# Substitutions in a nanobody against a Spo0A homolog

The target is a stage 0 sporulation protein A homolog from Desulfosporosinus.

Target sequence: MNLIRVLLADDHSVLRKGLKILLDREEDIEVVGEAANGNEACRLAQVLQPDILVLDLSMPELNGFECAKKLKRDLPDMRIVILIRLAKNKNI

Starting nanobody, numbered sequentially like the target: QVQLVESGGGLVQAGGSLRLSCAASGSISNIRYMGWYRQAPGKQRELVAAITSTGIIYYADSVKGRFTLSRDNAKNTVYLQMNSLKPEDTAVYYCNVNKRNSYWGQGTQVTVSS

The predicted pose of the binder on its target:
């Protein structure tokens, strides 16, 4: 059985570590790398060629359109899952 | 289907150097990337450096400028030159080769004493 290879890109270290723990519980998923900014995420995706990039859009240095365009061209089968964090109530 | 032979680990004082090597054999056509991960006690395994078949290289920020990854395509071997070693670099280092699936070496211990 082939593992689903996931790259996590999120600058929130606690959230990213928690998500890695949850994904590591799945027998068919391997977290192959982690990135805390957009430039790192882009470099890692090109090297590691994950099946899925989990991407937090609030992350710094997301060189957005050009990186996404390059990844779409170079890794057309990679899927991107966008993390959406709803701003709730607290201090935002 | 891919066999990995790792070597080069050991004990070294801080500021010292080690060179790790990993030779891949067996069904070695179409390797996507080769590289090194490491795992310190009580920590999760992390990527240190990787090189694609086309020569694109990634280094973790914690090792940039100190570690150099190179690949000998004729021998299907990667080398990790580790300079200016710090106690924080202490870990088991694993060779990784990816075709469609990952293949892992047995791991080699690197210990950096103060």
């Amino acid at each position: 059985m082939n593992l689903i290879r996931v790259l996590l890109a999120d600058d929130h270290s606690v959230l990213r570590k928690g998500l890695k723990i949850l994904l590591d519980r799945e027998e068919d998923i391997e977290v192959v790398g982690e990135a805390a900014n957009g430039n790192e995420a882009c470099r890692l995706a090109q090297v590691l060629q994950p099946d899925i990039l989990v991407l937090d859009l609030s992350m710094p240095e997301l060189n957005g359109f050009e990186c996404a365009k390059k990844l779409k061209r170079d890794l057309p089968d990679m899927r991107i899952v966008i993390l959406i964090r709803l701003a709730k109530n607290k201090n935002i | 289907q891919v066999q990995l032979v790792e070597s080069g680990g050991g004990l070294v004082q801080a500021g010292g150097s080690l060179r790790l090597s990993c030779a891949a054999s067996g069904s070695i056509s179409n390797i996507r990337y080769m590289g090194w991960y490491r795992q310190a006690p009580g920590k999760q395994r992390e990527l240190v450096a990787a090189i694609t078949s086309t020569g694109i290289i990634y280094y973790a920020d914690s090792v940039k400028g100190r570690f150099t990854l190179s690949r000998d395509n004729a021998k299907n071997t990667v080398y990790l030159q580790m300079n200016s070693l710090k106690p924080e670099d202490t870990a088991v280092y694993y060779c990784n080769v990816n075709k469609r699936n990952s293949y892992w070496g047995q791991g080699t211990q690197v210990t950096v004493s103060s």

All structures and binding outcomes here are computed predictions, and none has been measured.

## CDR1 and CDR2

The starting nanobody cannot be placed reliably on the target, so its CDR1 residue R32 has no known partner. If it acquires R32->F, which way does predicted binding move? Downward, most likely. The variant also lacks a dependable placement, so no contact explains the drop.

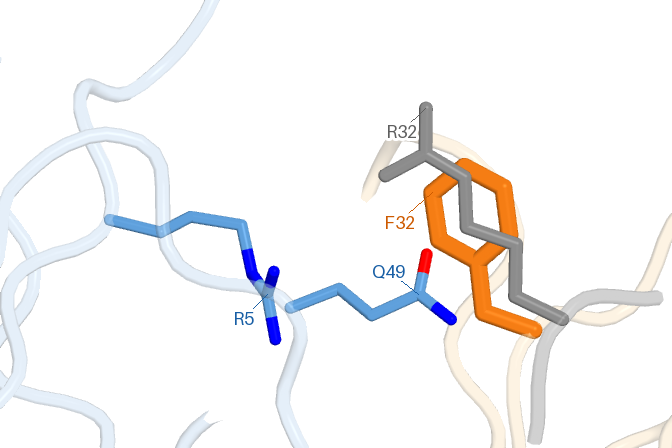
R32->F near target R5 and Q49, with the old side chain gray, the new one orange and target residues blue. Here and below, any dashes link polar atoms that lie close in one sampled model; the discussion ignores those that don't recur across predictions.

Binder Y58 in CDR2 and N101 in CDR3 likewise have no assignable contacts. Does Y58->K/N101->V raise, lower or preserve predicted binding? It lowers it. The docking stays uncertain, and neither substitution can be blamed alone.

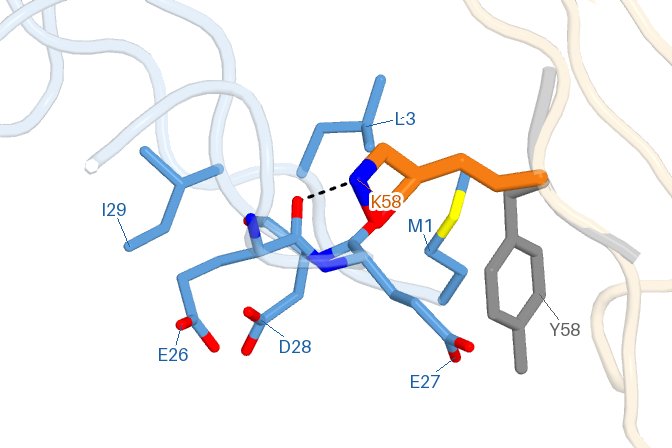
Y58->K, with the old binder overlaid on the new pose, near target M1, L3 and E26 to I29.

Is the T52->V variant, altered at another CDR2 residue without known partners, predicted to be the better binder? No, it is predicted to be worse. Valine replaces a hydroxyl with a methyl, but without a trustworthy complex the cause is unclear.

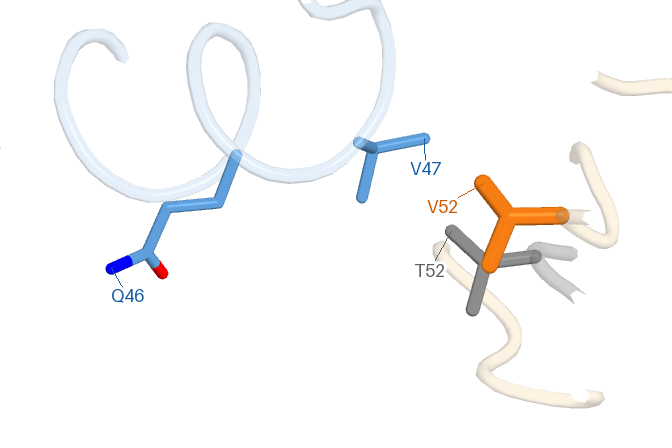
T52->V with target Q46 and V47.

Binder I56, also in CDR2, has no established contact either. What is the likely effect of I56->L? A predicted gain in binding. The nanobody now takes a definite position, with L56 against Q46 and V47 on a target helix. Leucine branches farther from the backbone than isoleucine, which may suit this surface better. This variant becomes the current lead.

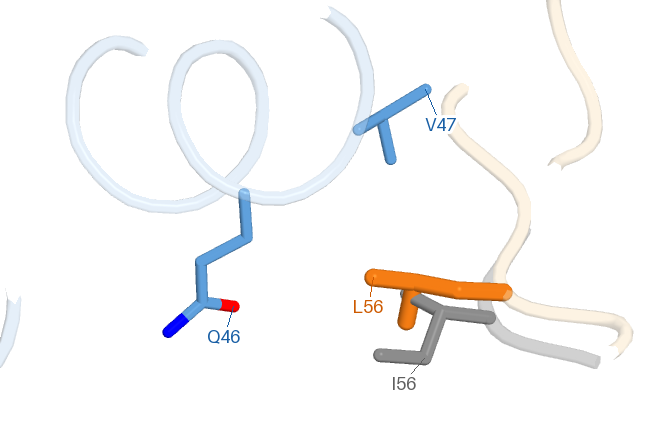
I56->L with target Q46 and V47.

## Two binder tyrosines

In the current lead, Y58 hydrogen-bonds to target E40 and lies along E40, R43, L44 and V47 of the helix. Is predicted binding better after Y58->D, or not? It is far worse, and the complex loses its definition. Aspartate probably covers too little of the helix and brings a negative charge toward E40.

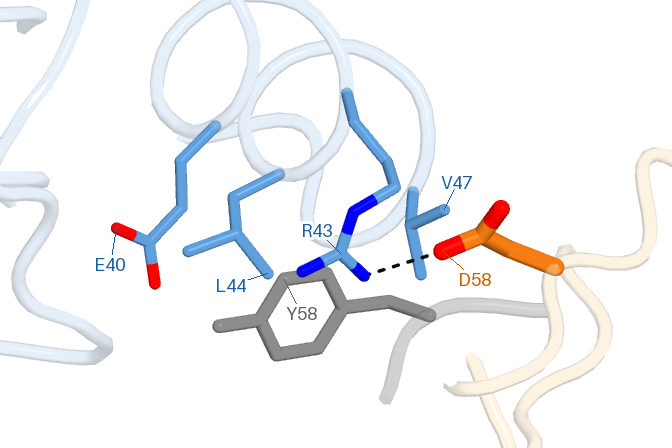
Y58->D with target E40, R43, L44 and V47.

Binder Y33 in CDR1 hydrogen-bonds to R5 on a target strand and rests against target L48. Is Y33->F likely to strengthen binding? No, it is predicted to weaken it greatly. No reliable placement remains. Only the hydroxyl is removed, which suggests that its bond to R5 matters in this version of the interface.

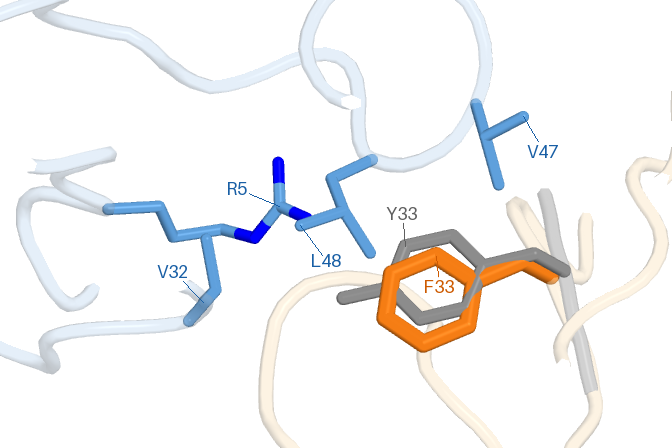
Y33->F with target R5, V32, V47 and L48.

## CDR3 and its neighboring loops

Binder N98 in CDR3 only grazes target R5. If the current lead acquires N98->H, where does predicted binding go? Probably nowhere. H98 and binder Y33 both gain packing against R5, and binder R32 moves away from that like charge. However, binder R100 loses its contact with target N2, and N101 its hydrogen bond to the target L3 backbone. These changes may cancel, and the substitution is not kept.

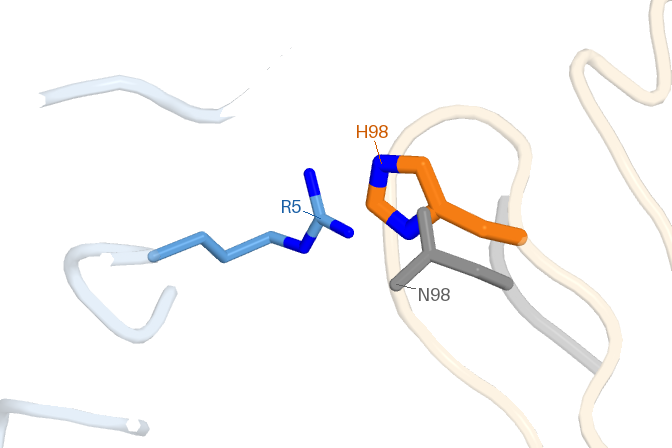
N98->H with target R5.

Binder R32 sits close to the similarly charged target R5, while L56 meets target Q46 and V47. Does R32->K/L56->N raise, lower or preserve predicted binding? It lowers it sharply, leaving the docking unresolved. Lysine keeps the positive charge, and asparagine makes a nonpolar contact polar. The latter is a plausible cause, but this round cannot separate them.

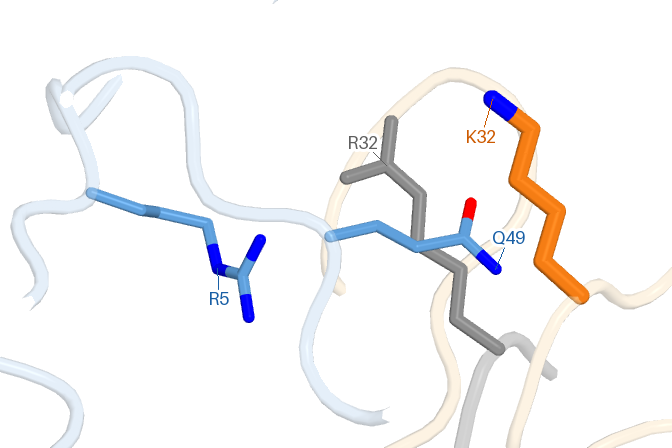
R32->K with target R5 and Q49.

Binder N101 hydrogen-bonds to the backbone of L3, near the target's N-terminus. Is the N101->R variant predicted to be the better binder? No, it is predicted to be comparable. R101 leans against L3, and the backbone of binder S102 gains a hydrogen bond to target E30, while binder Y33 loses its bond to R5. The exchange appears even, and the current lead stays.

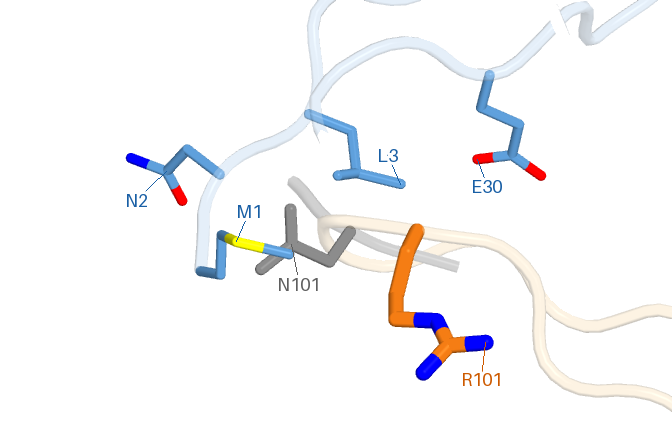
N101->R with target M1, N2, L3 and E30.

Binder Y58 lies along the helix and bonds to target E40, and S102 in CDR3 bonds to target E30. What is the likely effect of Y58->F/S102->A? A large predicted loss, with no settled placement. Each substitution removes a hydroxyl that bonds to a glutamate, so either or both could be responsible.

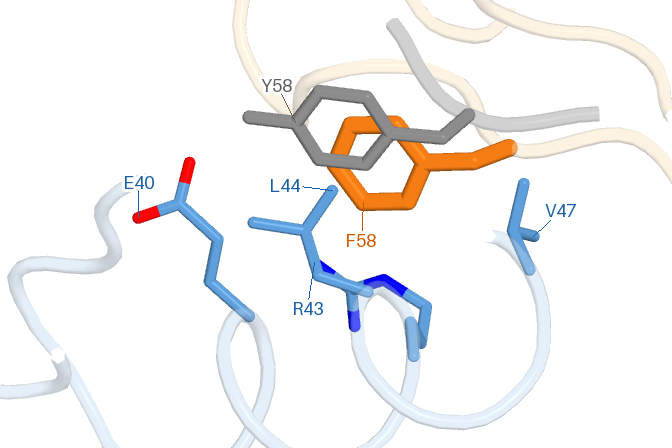
Y58->F with target E40, R43, L44 and V47.

## CDR2 along the target helix

Binder L56 sits against target Q46 and V47. Is predicted binding better after L56->K, or not? It is far worse, and the binding position becomes uncertain. A flexible, charged side chain probably suits V47 poorly. Since isoleucine also does worse than leucine, shape seems to matter here along with hydrophobicity.

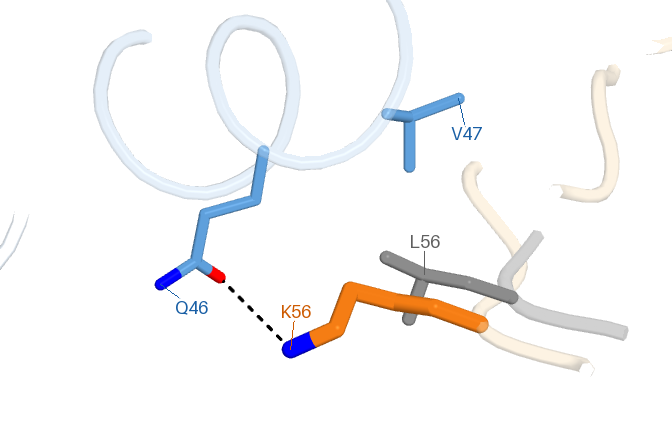
L56->K with target Q46 and V47.

Binder T52 touches target V47, and N101 bonds to the target L3 backbone. Is T52->N/N101->R likely to strengthen binding? Yes, the prediction improves. N52 keeps the V47 contact and hydrogen-bonds to the backbone of both Q46 and V47. R101 rests on L3, binder R100 forms a backbone-to-backbone bond with L3, and the S102 backbone bonds to target E30. Binder Y33 again loses its bond to R5.

Because N101->R alone is neutral, N52 probably makes the difference, its amide reaching backbone groups at the end of the helix. It may still need R101 to do so. Both substitutions enter the current lead.

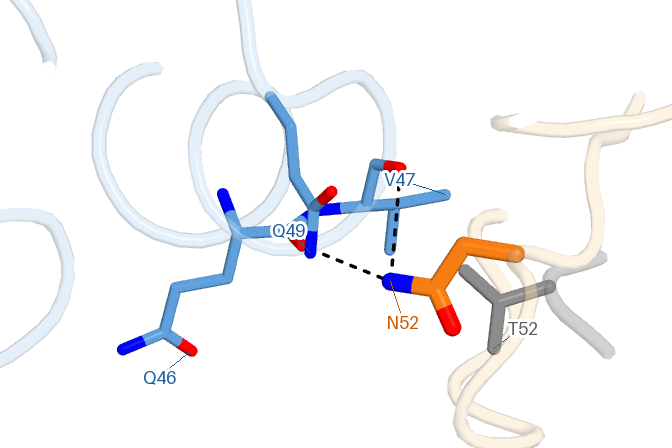
T52->N with target Q46, V47 and Q49.

Binder A50 in CDR2 lightly brushes target V47 and L48, and N98 has only marginal contact with target R5, E30 and V32. If the current lead acquires A50->Y/N98->Q, which way does predicted binding move? Steeply downward, with no dependable complex. Both side chains grow, so crowding is plausible, especially from tyrosine, but neither is tested alone.

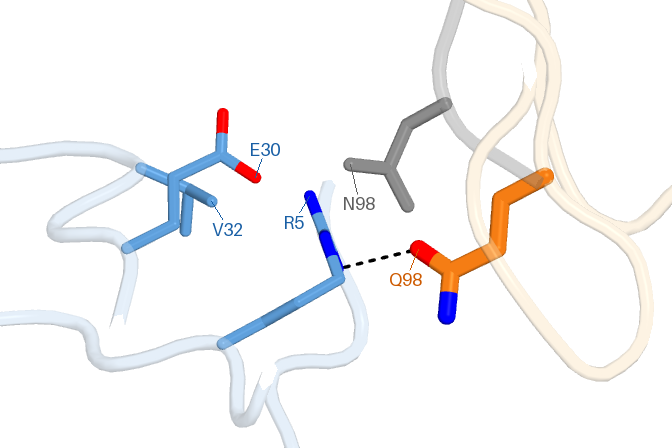
N98->Q with target R5, E30 and V32.

## The loops around target R5 and Q49

In the current lead, binder Y33 touches target L48 and no longer bonds to R5. Does Y33->F now raise, lower or preserve predicted binding? It raises it, and F33 is carried forward. The ring keeps its L48 contact, and no new contact accounts for the gain. A hydroxyl without a target partner may be a burden beside a nonpolar surface. That would explain why the same substitution is so costly earlier, when it removes a bond.

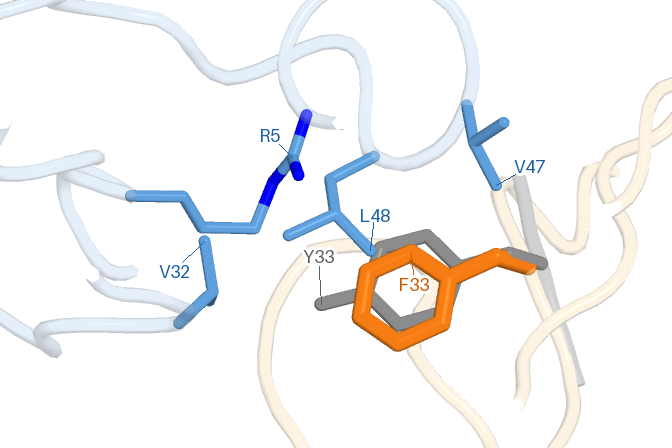
Y33->F with target R5, V32, V47 and L48.

In CDR3, binder K99 skims target R5, while R100 contacts target N2 and pairs its backbone with that of L3. Is the K99->A/R100->P variant predicted to be the better binder? No, it is predicted to be much worse. Neither new residue keeps a steady contact. Binder R32 also loses its packing with target R5, framework Q44 its contact with target K17, and N52 its bond to the V47 backbone. Proline lacks a backbone NH and restricts the loop, so it may disrupt the pairing, though A99 could contribute.

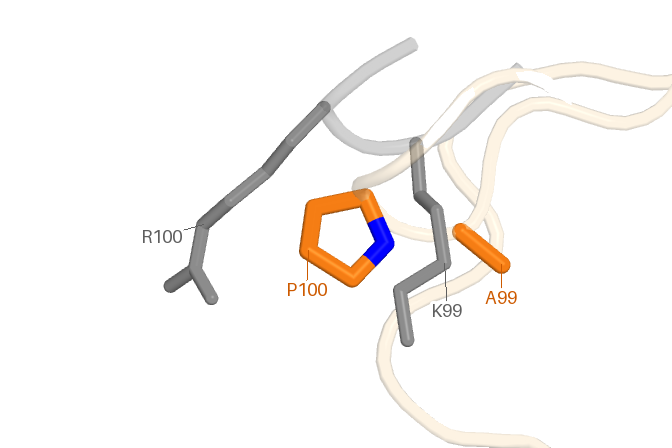
K99->A/R100->P, with the old binder overlaid on the new pose and no target residue close enough to draw.

Binder S53 in CDR2 has no consistent contact with the target. What is the likely effect of S53->P? A predicted gain, and the substitution is kept. P53 itself only brushes target Q49, but the backbone of binder R32 now bonds to Q49, and F33 reaches target V32. The apparent costs are N52's lost bond to the V47 backbone and the approach of framework D61 to the similarly charged target E40. Proline may act indirectly, stiffening CDR2 in a shape that helps CDR1 settle.

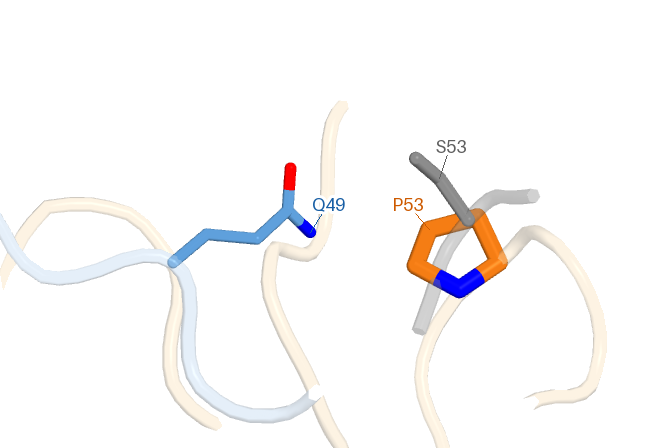
S53->P with target Q49.

## What this target wants from a binder

The best design carries Y33->F/T52->N/S53->P/I56->L/N101->R. It is predicted to bind far better than the start, with moderate confidence in the modelled interface.

Its sequence: QVQLVESGGGLVQAGGSLRLSCAASGSISNIRFMGWYRQAPGKQRELVAAINPTGLIYYADSVKGRFTLSRDNAKNTVYLQMNSLKPEDTAVYYCNVNKRRSYWGQGTQVTVSS

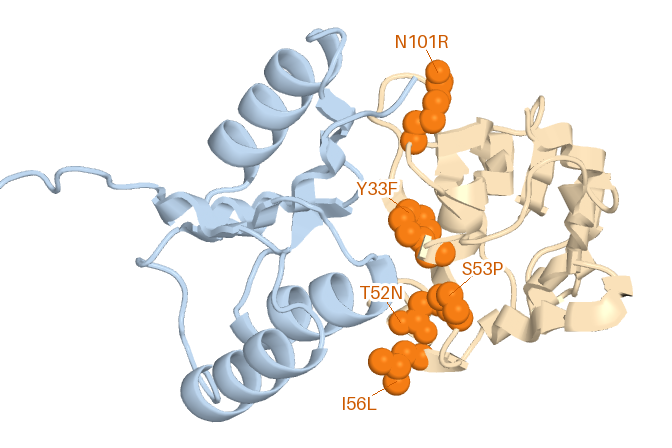
The whole complex, with the target pale blue, the binder pale orange and side chains that differ from the start as orange spheres.

Along the target helix from E40 to L48, the predictions favor nonpolar cover with well-placed hydrogen bonds. Binder Y58 covers L44 and V47 while bonding to E40, the I57 backbone bonds to R43, and N52 bonds to the Q46 backbone. Proline is favored at binder position 53. Leucine is the best residue tried at 56, although it has no clear target contact in the finished model.

Target V32 and L48 suit an aromatic ring at binder position 33, with phenylalanine preferred in the background carrying N52 and R101. Framework L47 adds contact with L48, and framework Y37 bonds to the V32 backbone. Nearby, binder R32 hydrogen-bonds with target Q49, despite lying close to the positive R5.

At the target's N-terminus and adjoining strands, the favored CDR3 offers polar side chains and an available backbone. Binder N98 bonds to R5, R100 pairs with the L3 backbone, R101 rests on L3, and S102 bonds to E30.

The predictions argue against aspartate at binder position 58, lysine at 56, and removing the hydroxyl at 33 while it bonds to R5. With less certainty, because they appear only in paired substitutions, they also disfavor bulk at 50, proline at 100 and loss of the hydroxyls at 58 and 102.